# Changing a minibinder against a Ger(x)C spore germination protein

The target is the Ger(x)C family spore germination C-terminal domain-containing protein from Alkalihalobacillus deserti.

Target sequence: MNDGEIGIELSESKSDIEPKFQDDKLSIKVKITGEADVAEVNTKLNLMSSNVFTELEKKTNNEIKDVVLKVISSAQKEFKSDIFGFGEIVHQKNSKEWAKLKESWRESFPDVPVDVHVDIKIQRTGTISDPFQNELIKE

Starting binder sequence: MSKELDELLKQLLKAQVEYKEKGLSKDTFKKKVREILKNSKLSKVKKFVLDRIADKISQGDGMEYFLVFVELAIAFISIN

Folding the sequences together gives this model.
Amino acid sequence: MNDGEIGIELSESKSDIEPKFQDDKLSIKVKITGEADVAEVNTKLNLMSSNVFTELEKKTNNEIKDVVLKVISSAQKEFKSDIFGFGEIVHQKNSKEWAKLKESWRESFPDVPVDVHVDIKIQRTGTISDPFQNELIKE
Amino acid sequence: MSKELDELLKQLLKAQVEYKEKGLSKDTFKKKVREILKNSKLSKVKKFVLDRIADKISQGDGMEYFLVFVELAIAFISIN
């Protein structure tokens, strides 16, 4: 990230897309959660410090959120195309509400409010040799 | 650095729209995705990682689609 290379690998990830209806108005919440491992470090950063890990995690989550927001914004504003399948998710999770939306979905999709939340935890998987630390990580 | 990522994302999305809405063949779409990634800063990652990202973008659908862009963001962080 700063001066050197940090090997970050996504080990577990999940996205949840949840339609919300308030007064017949649709909004969508996108929640991305998961875990990433620091697999390789060639940097001046001291990754044994908890402050450095907290900052790395924050920066990583902010960058992921920025990416997701940009792709959603481009799909809504530039291309006006529901390439992510939000309509199908509304159909699956709220079929009664979808019946009201489906014929106008192409016109509605660009204006649907979308909230994005990202919570990826970063871990040091390959650096643990202390038996007590191994017990903590298993939890 | 985010400017380069932003341009990459737009190119990938444009190719996806062409594939889904304008009848671009899947083979042509896959070739476009691989060219876009090859001409980006991601060309510095290992080939199998690049191939995996390209395959996922070419086959991504629905809820898994965001996870592809999560991997793409992590790949950018890893080379900076």

All structures and effects on binding described here are computed, not measured.

## Mutant 1: V70K

Binder V70, in helix 4, rests against target L10, I32 and I64. The change is predicted to diminish binding relative to the starting design, which remains the reference, the best design so far. Lysine hydrogen-bonds to target S13 and S15 but keeps only I32 of its hydrophobic neighbors. The polar bonds probably cannot repay the cost of putting a charge in this greasy site.

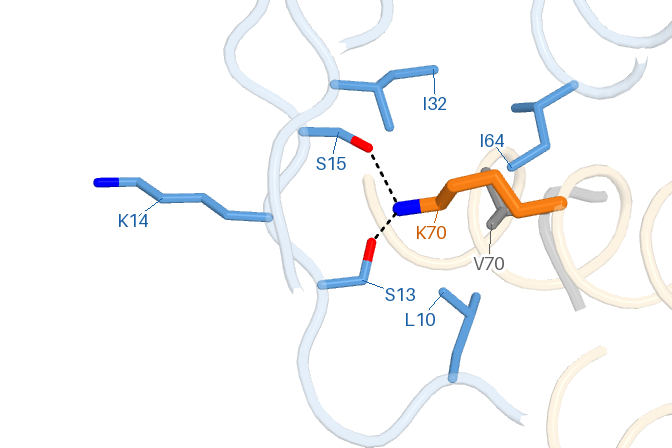
V70K near target L10, S13, S15, I32 and I64, with the old side chain gray, the new one orange and target residues blue. The close-ups each come from a single predicted structure, whose polar contacts are dashed; a bond that most other predictions lack is treated as absent in the text.

## Mutant 2: L67Y

L67, in binder helix 4, lies against target S13 and K14. Predicted affinity is about the same with tyrosine, so leucine stays. The ring keeps target S13 and exchanges K14 for L10, apparently an even trade.

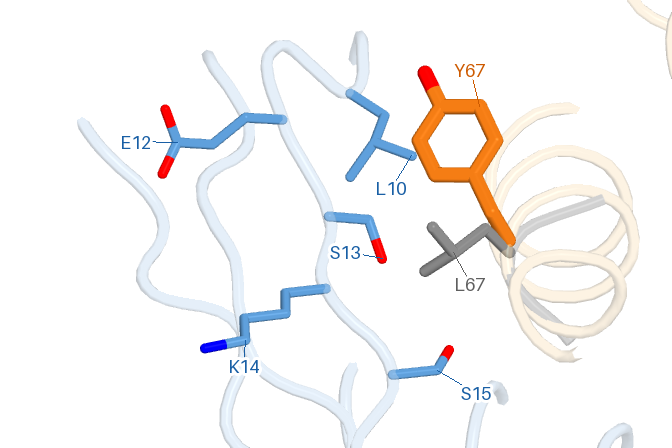
L67Y beside target L10, S13 and K14.

## Mutant 3: K10Y

K10, in binder helix 1, only grazes target S74, E78 and F79. The model registers little difference, and the change is dropped. Tyrosine settles against target E78 and F79, but binder L9 loses target K70, perhaps offsetting the added contact.

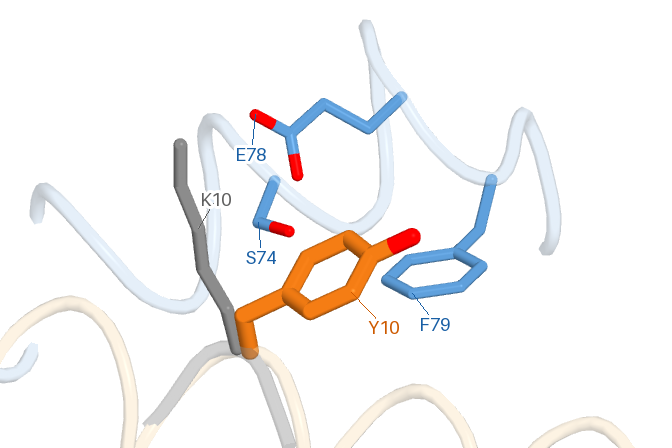
K10Y with target S74, E78 and F79.

## Mutant 4: K10L + F66L

Binder K10 sits at the interface's edge, while F66 in helix 4 contacts target I17, V68, I72, F84 and F86. The pair is predicted to boost binding and becomes the reference.

Binder L10 meets target F79, L66 retains V68 and F84, and binder F69 also reaches target F84. A smaller residue at 66 may let helix 4 seat differently, but the contacts do not clearly explain the gain, and neither change is tested alone.

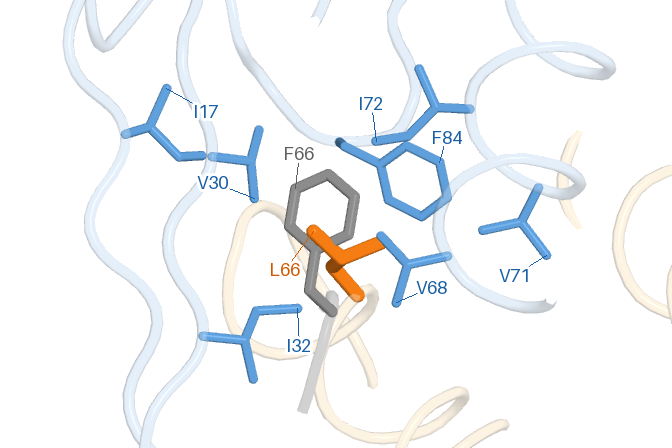
F66L among target I17, V68, I72 and F84.

## Mutant 5: A73L + I74V

In binder helix 4, A73 faces target I64 and V67, and I74 touches target I8, L10 and I64. This mutant underperforms in silico and is set aside. L73 adds target E63, V74 touches only I8 and E9, and binder I77 loses target T60 and E63. Added bulk at 73 may lift the helix, or the shorter valine may leave a gap.

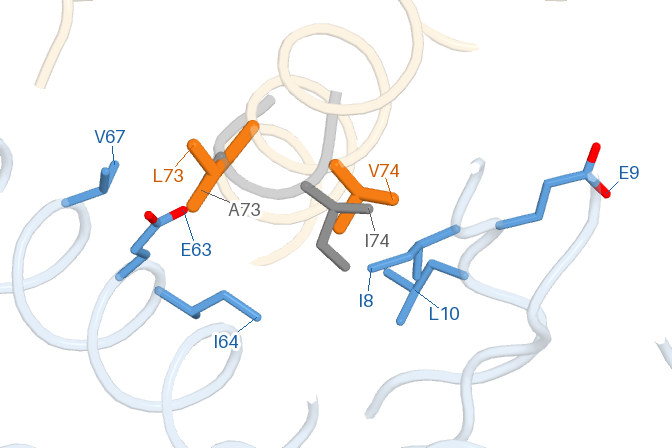
A73L and I74V with target I8, L10, E63, I64 and V67.

## Mutant 6: V17K + E21Y

In binder helix 1, V17 leans on target F79, while E21 hydrogen-bonds to target S81 and forms a salt bridge with R106. Predicted affinity decreases, and the reference stands. K17 and Y21 bond to the backbone of target F79 and D82, respectively, but the salt bridge is gone. Losing that charge pair is a plausible cause, though lysine may contribute.

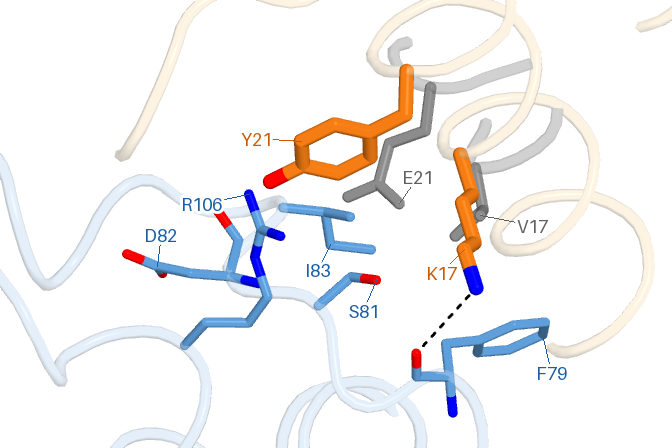
V17K and E21Y near target F79, S81, D82 and R106.

## Mutant 7: I77V + S78Y

Near the end of binder helix 4, I77 contacts target T60 and E63, and S78 just brushes target I6 and I8. The result is a predicted gain, and both changes are kept.

V77 holds the same partners. Y78 nestles among target V38, L45, L56 and I122 and both touches and hydrogen-bonds to T60. The binder shifts, pairing its K44 backbone with that of target I6. Tyrosine suits a hydrophobic pocket with a polar partner and probably drives the gain, although the pair is not separated.

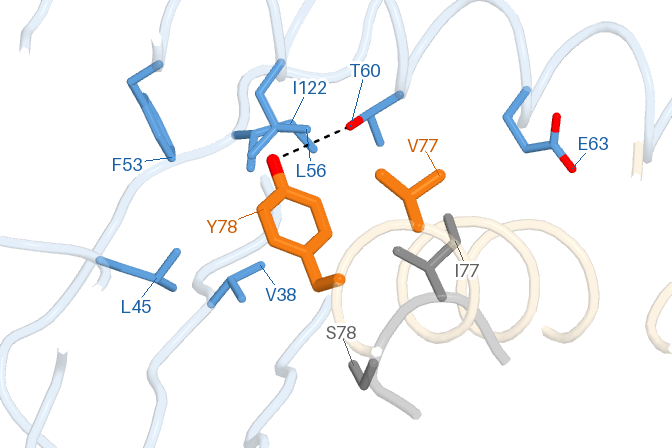
I77V and S78Y with target V38, L45, L56, T60, E63 and I122.

## Mutant 8: V45N

V45, in a binder loop, makes only glancing contact with target I6. With asparagine the design is less likely to bind, by the model, so valine stays. N45 finds no lasting partner, and neighboring binder K44 loses its backbone bond to target I6. Valine favors an extended backbone and may hold the loop in shape for that pairing.

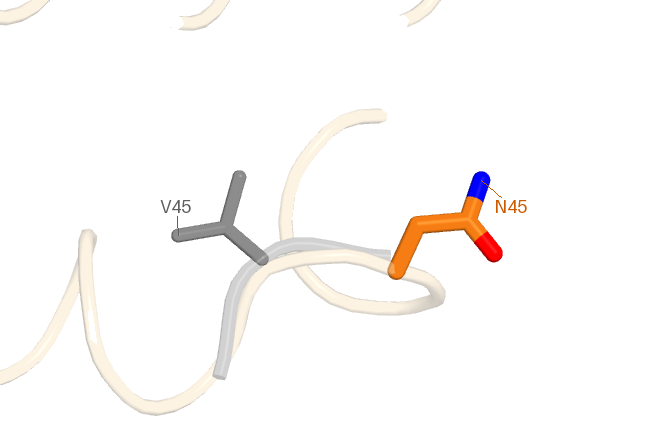
V45N, with the old binder overlaid on the new pose and no target residue near enough to draw.

## Mutant 9: M63L + A73Y

In binder helix 4, M63 spreads across target S15, I17, F84, F86 and I89, while A73 faces target E63, I64 and V67. A large predicted loss rules the pair out. L63 retains only target I17. Y73 adds target T60, but binder L5 and L9 both lose target V67. Branched leucine may lack methionine's reach, and tyrosine may crowd the neighboring helix.

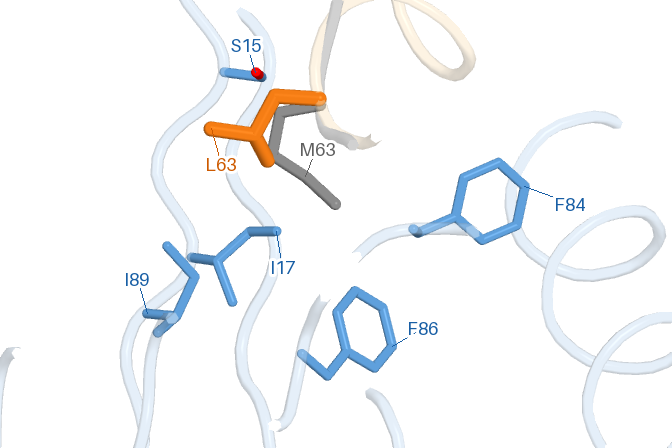
M63L with target S15, I17, F84, F86 and I89.

## Mutant 10: R52Q + F69M

R52, in binder helix 3, bonds to the backbone of target I8 and forms a salt bridge with E9. Binder F69, in helix 4, touches target V71 and F84. Predicted affinity decreases sharply, and neither change is kept. Q52 has no stable target contact, and M69 keeps only V71. The missing charge pair, the lost aromatic contact or both could be responsible.

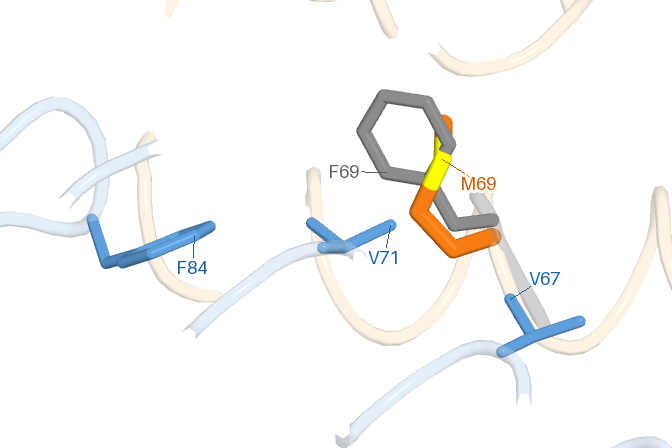
F69M near target V67, V71 and F84.

## Mutant 11: L66Y + V77D

Binder L66 contacts target V68 and F84, and V77 lies against target T60 and E63. The mutant underperforms badly in silico and is discarded. Y66 touches a broad patch and hydrogen-bonds to target S15, while D77 puts a negative charge beside target E63. The backbone bonds from binder K44 and K46 to target I6 disappear. Charge repulsion is a likely cause, but the larger ring may also fit poorly.

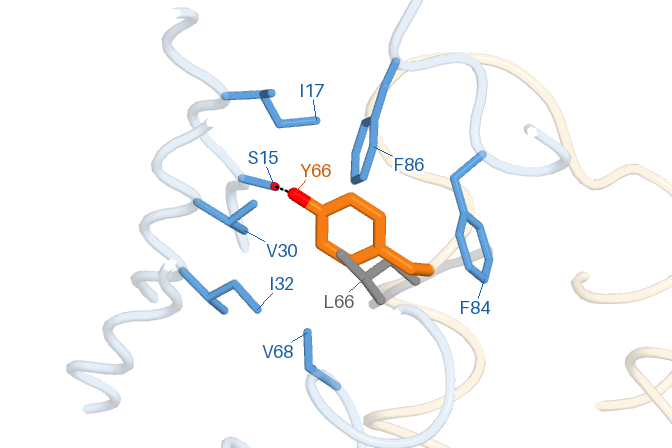
L66Y among target S15, I17, V30, I32, F84 and F86.

## Mutant 12: K44H + Y65H

Binder K44, in the loop, pairs its backbone with target I6, and Y65 in helix 4 rests on target F84. These changes are predicted to diminish binding, leaving the reference in place. H65 still meets target F84, but H44 only skims G4, and both binder K44 and K46 positions lose their bonds to target I6. The disrupted pairing may account for the loss, as may the smaller ring at 65.

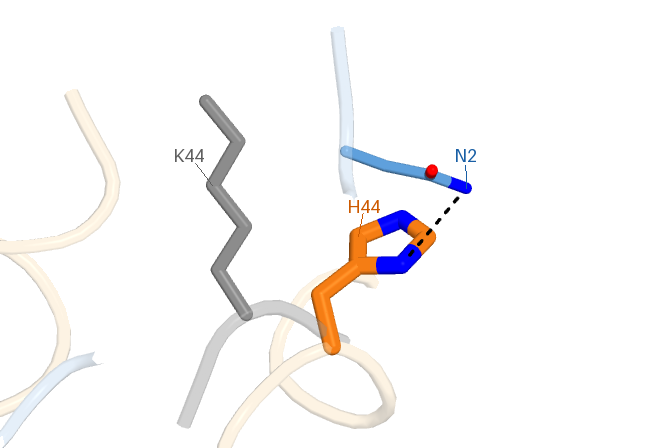
K44H beside target N2.

## Mutant 13: L9W

L9, in binder helix 1, sits against target V67 and V71. Tryptophan brings a predicted loss and is not retained. It reaches target K70, V71 and S74 but leaves V67, and binder Q16 and K20 lose target I83. The bulky ring probably disturbs how helix 1 lies along the target.

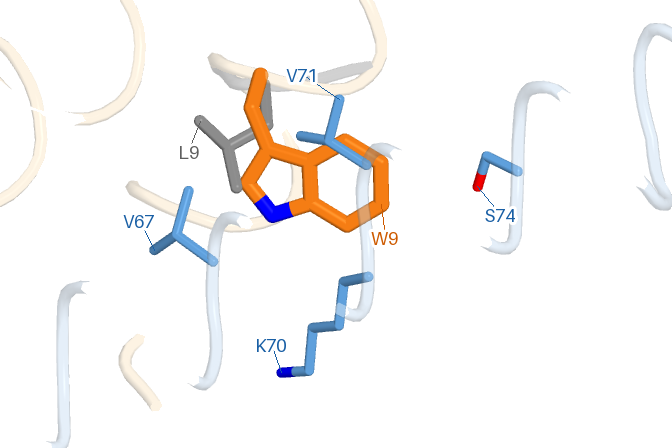
L9W with target V67, K70, V71 and S74.

## Mutant 14: L66E + Y78Q

Binder L66 touches target V68 and F84, and Y78 occupies the pocket of target V38, L45, L56, T60 and I122. The mutant is far less likely to bind, by the model, and the reference is unchanged. Neither new side chain holds a target contact, and the binder shifts. Polar residues appear to suit these hydrophobic sites poorly, though each one's share is unknown.

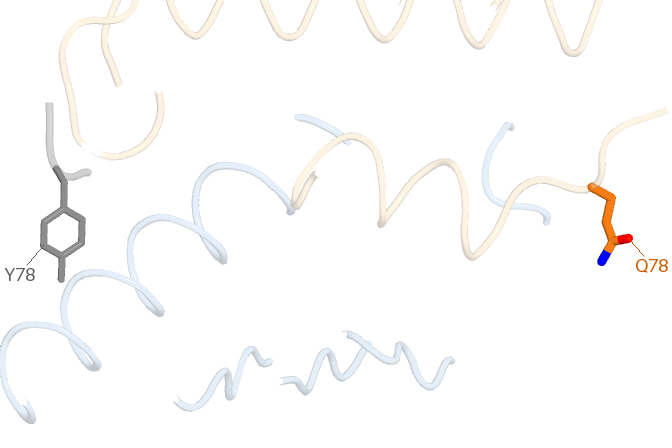
Y78Q, with the old binder overlaid on the new pose and no target residue within drawing range.

## Mutant 15: A73F + Y78D

Binder A73 faces target E63, I64 and V67, while Y78 fills its pocket beside target T60. Predicted affinity decreases, so both changes are dropped. F73 gains no partners, D78 leaves the pocket for the backbone of target I8, and the binder moves. As with A73Y, binder L5 and L9 lose target V67, suggesting crowding in addition to the emptied pocket.

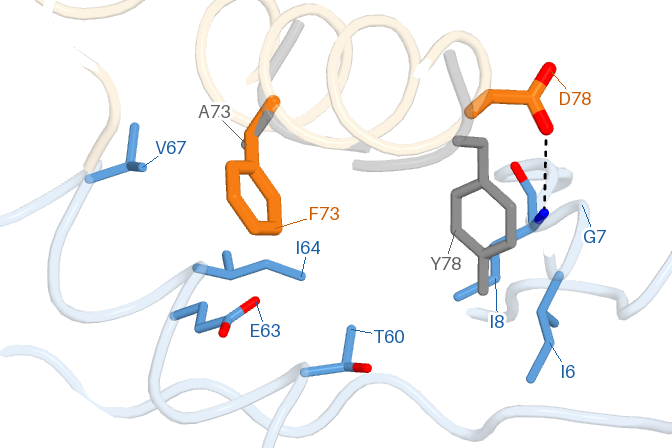
A73F and Y78D near target I8, T60, E63, I64 and V67, with the old binder overlaid on the new pose.

## Mutant 16: Q16M

Q16, in binder helix 1, contacts target I83. This mutant outperforms the reference in silico and replaces it. Methionine touches the same residue, while binder L66 trades target V68 for I72 and binder K20 loses a backbone bond to target I83. A nonpolar chain probably complements isoleucine better than an amide does.

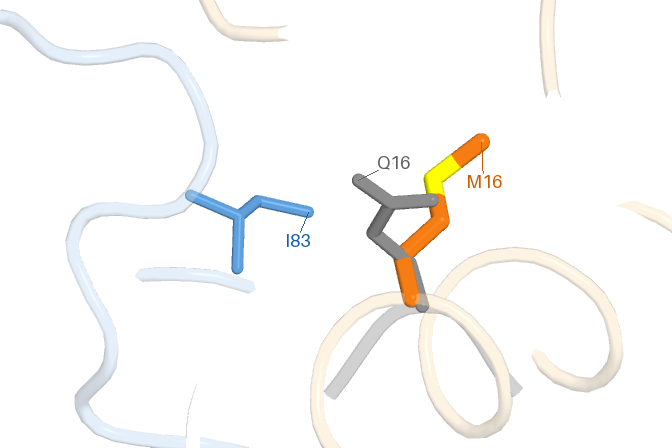
Q16M against target I83.

## Mutant 17: M63F + F69W

Binder M63 contacts target I17, F84, G85 and F86, with a backbone bond to F84, and binder F69 touches target V71 and F84. The pair gives a predicted loss and is not carried forward. F63 keeps the bond and target I17 but exchanges its other packing for I89. W69 gains no partners. A rigid ring at 63 may follow this surface less well than methionine, although tryptophan could also be too large.

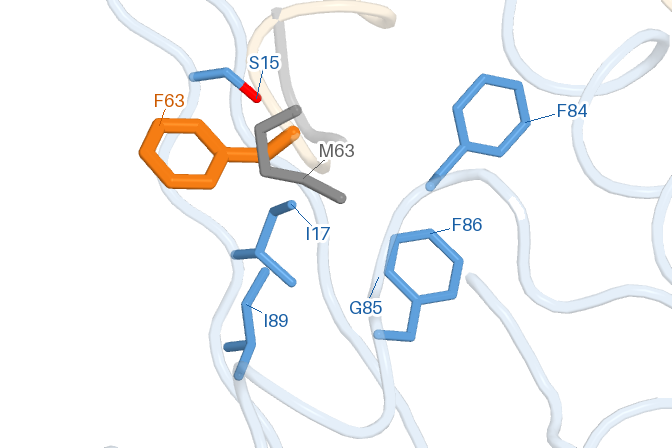
M63F with target I17, F84, G85, F86 and I89.

## Mutant 18: R52D + K56R

In binder helix 3, R52 bonds to the backbone of target I8, and K56 has no persistent target contact. Predicted binding is essentially unchanged, and the reference stays. D52 loses the bond, and R56 only grazes target L10. Arginine at 52 thus seems dispensable here, which points toward F69M in mutant 10, unless R56 compensates.

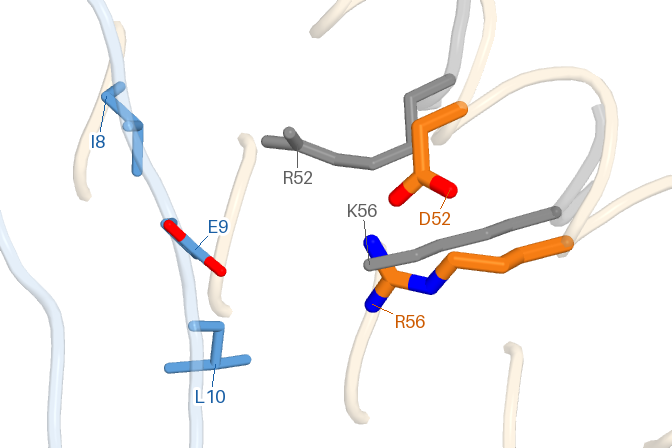
R52D and K56R near target I8, E9 and L10.

## Mutant 19: K14N

K14, in binder helix 1, lies against target F79. Predicted affinity holds about level, and lysine is retained. Asparagine keeps the same contact, suggesting that neither length nor charge matters much here.

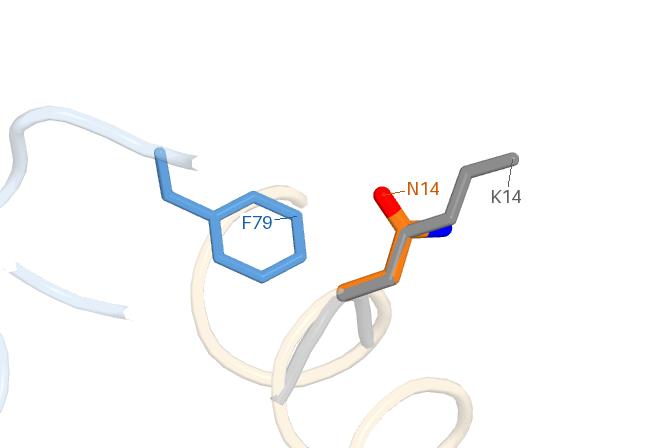
K14N beside target F79.

## The final design

Mutant 16 is the best design overall, carrying K10L, Q16M, F66L, I77V and S78Y. It far outperforms the start in silico, and its interface is predicted with confidence.

Final binder sequence: MSKELDELLLQLLKAMVEYKEKGLSKDTFKKKVREILKNSKLSKVKKFVLDRIADKISQGDGMEYLLVFVELAIAFVYIN

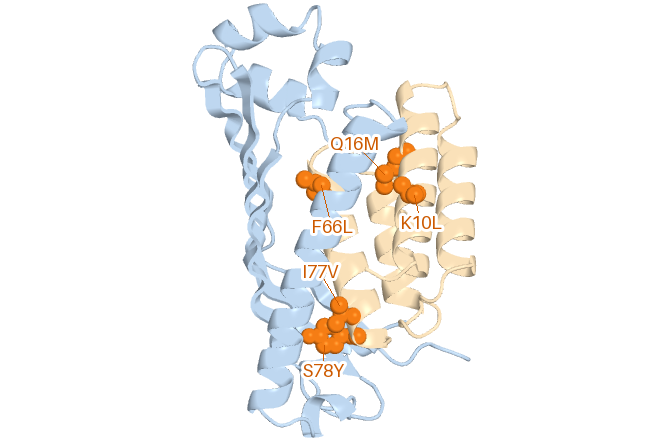
The final complex, with the target pale blue, the binder pale orange and side chains that differ from the start as orange spheres.

## What this target wants

The predictions favor a largely hydrophobic face on binder helix 4: flexible methionine at 63, leucine at 66, phenylalanine at 69, valine at 70, small alanine at 73, isoleucine at 74, and valine at 77 with tyrosine at 78 filling the pocket beside target T60. Most of these preferences come from paired changes and remain inferences.

On helix 1, they favor leucine at 9 against target V67 and V71, methionine at 16 against target I83, and probably glutamate at 21 opposite target R106. In the loop, valine at 45 appears to support backbone pairing with target I6. Binder positions 14, 52 and 67 tolerate some variation.

The predictions argue against charged or strongly polar residues at binder positions 66, 70 and 78, an acid at 77 next to target E63, and extra bulk at 9 or 73.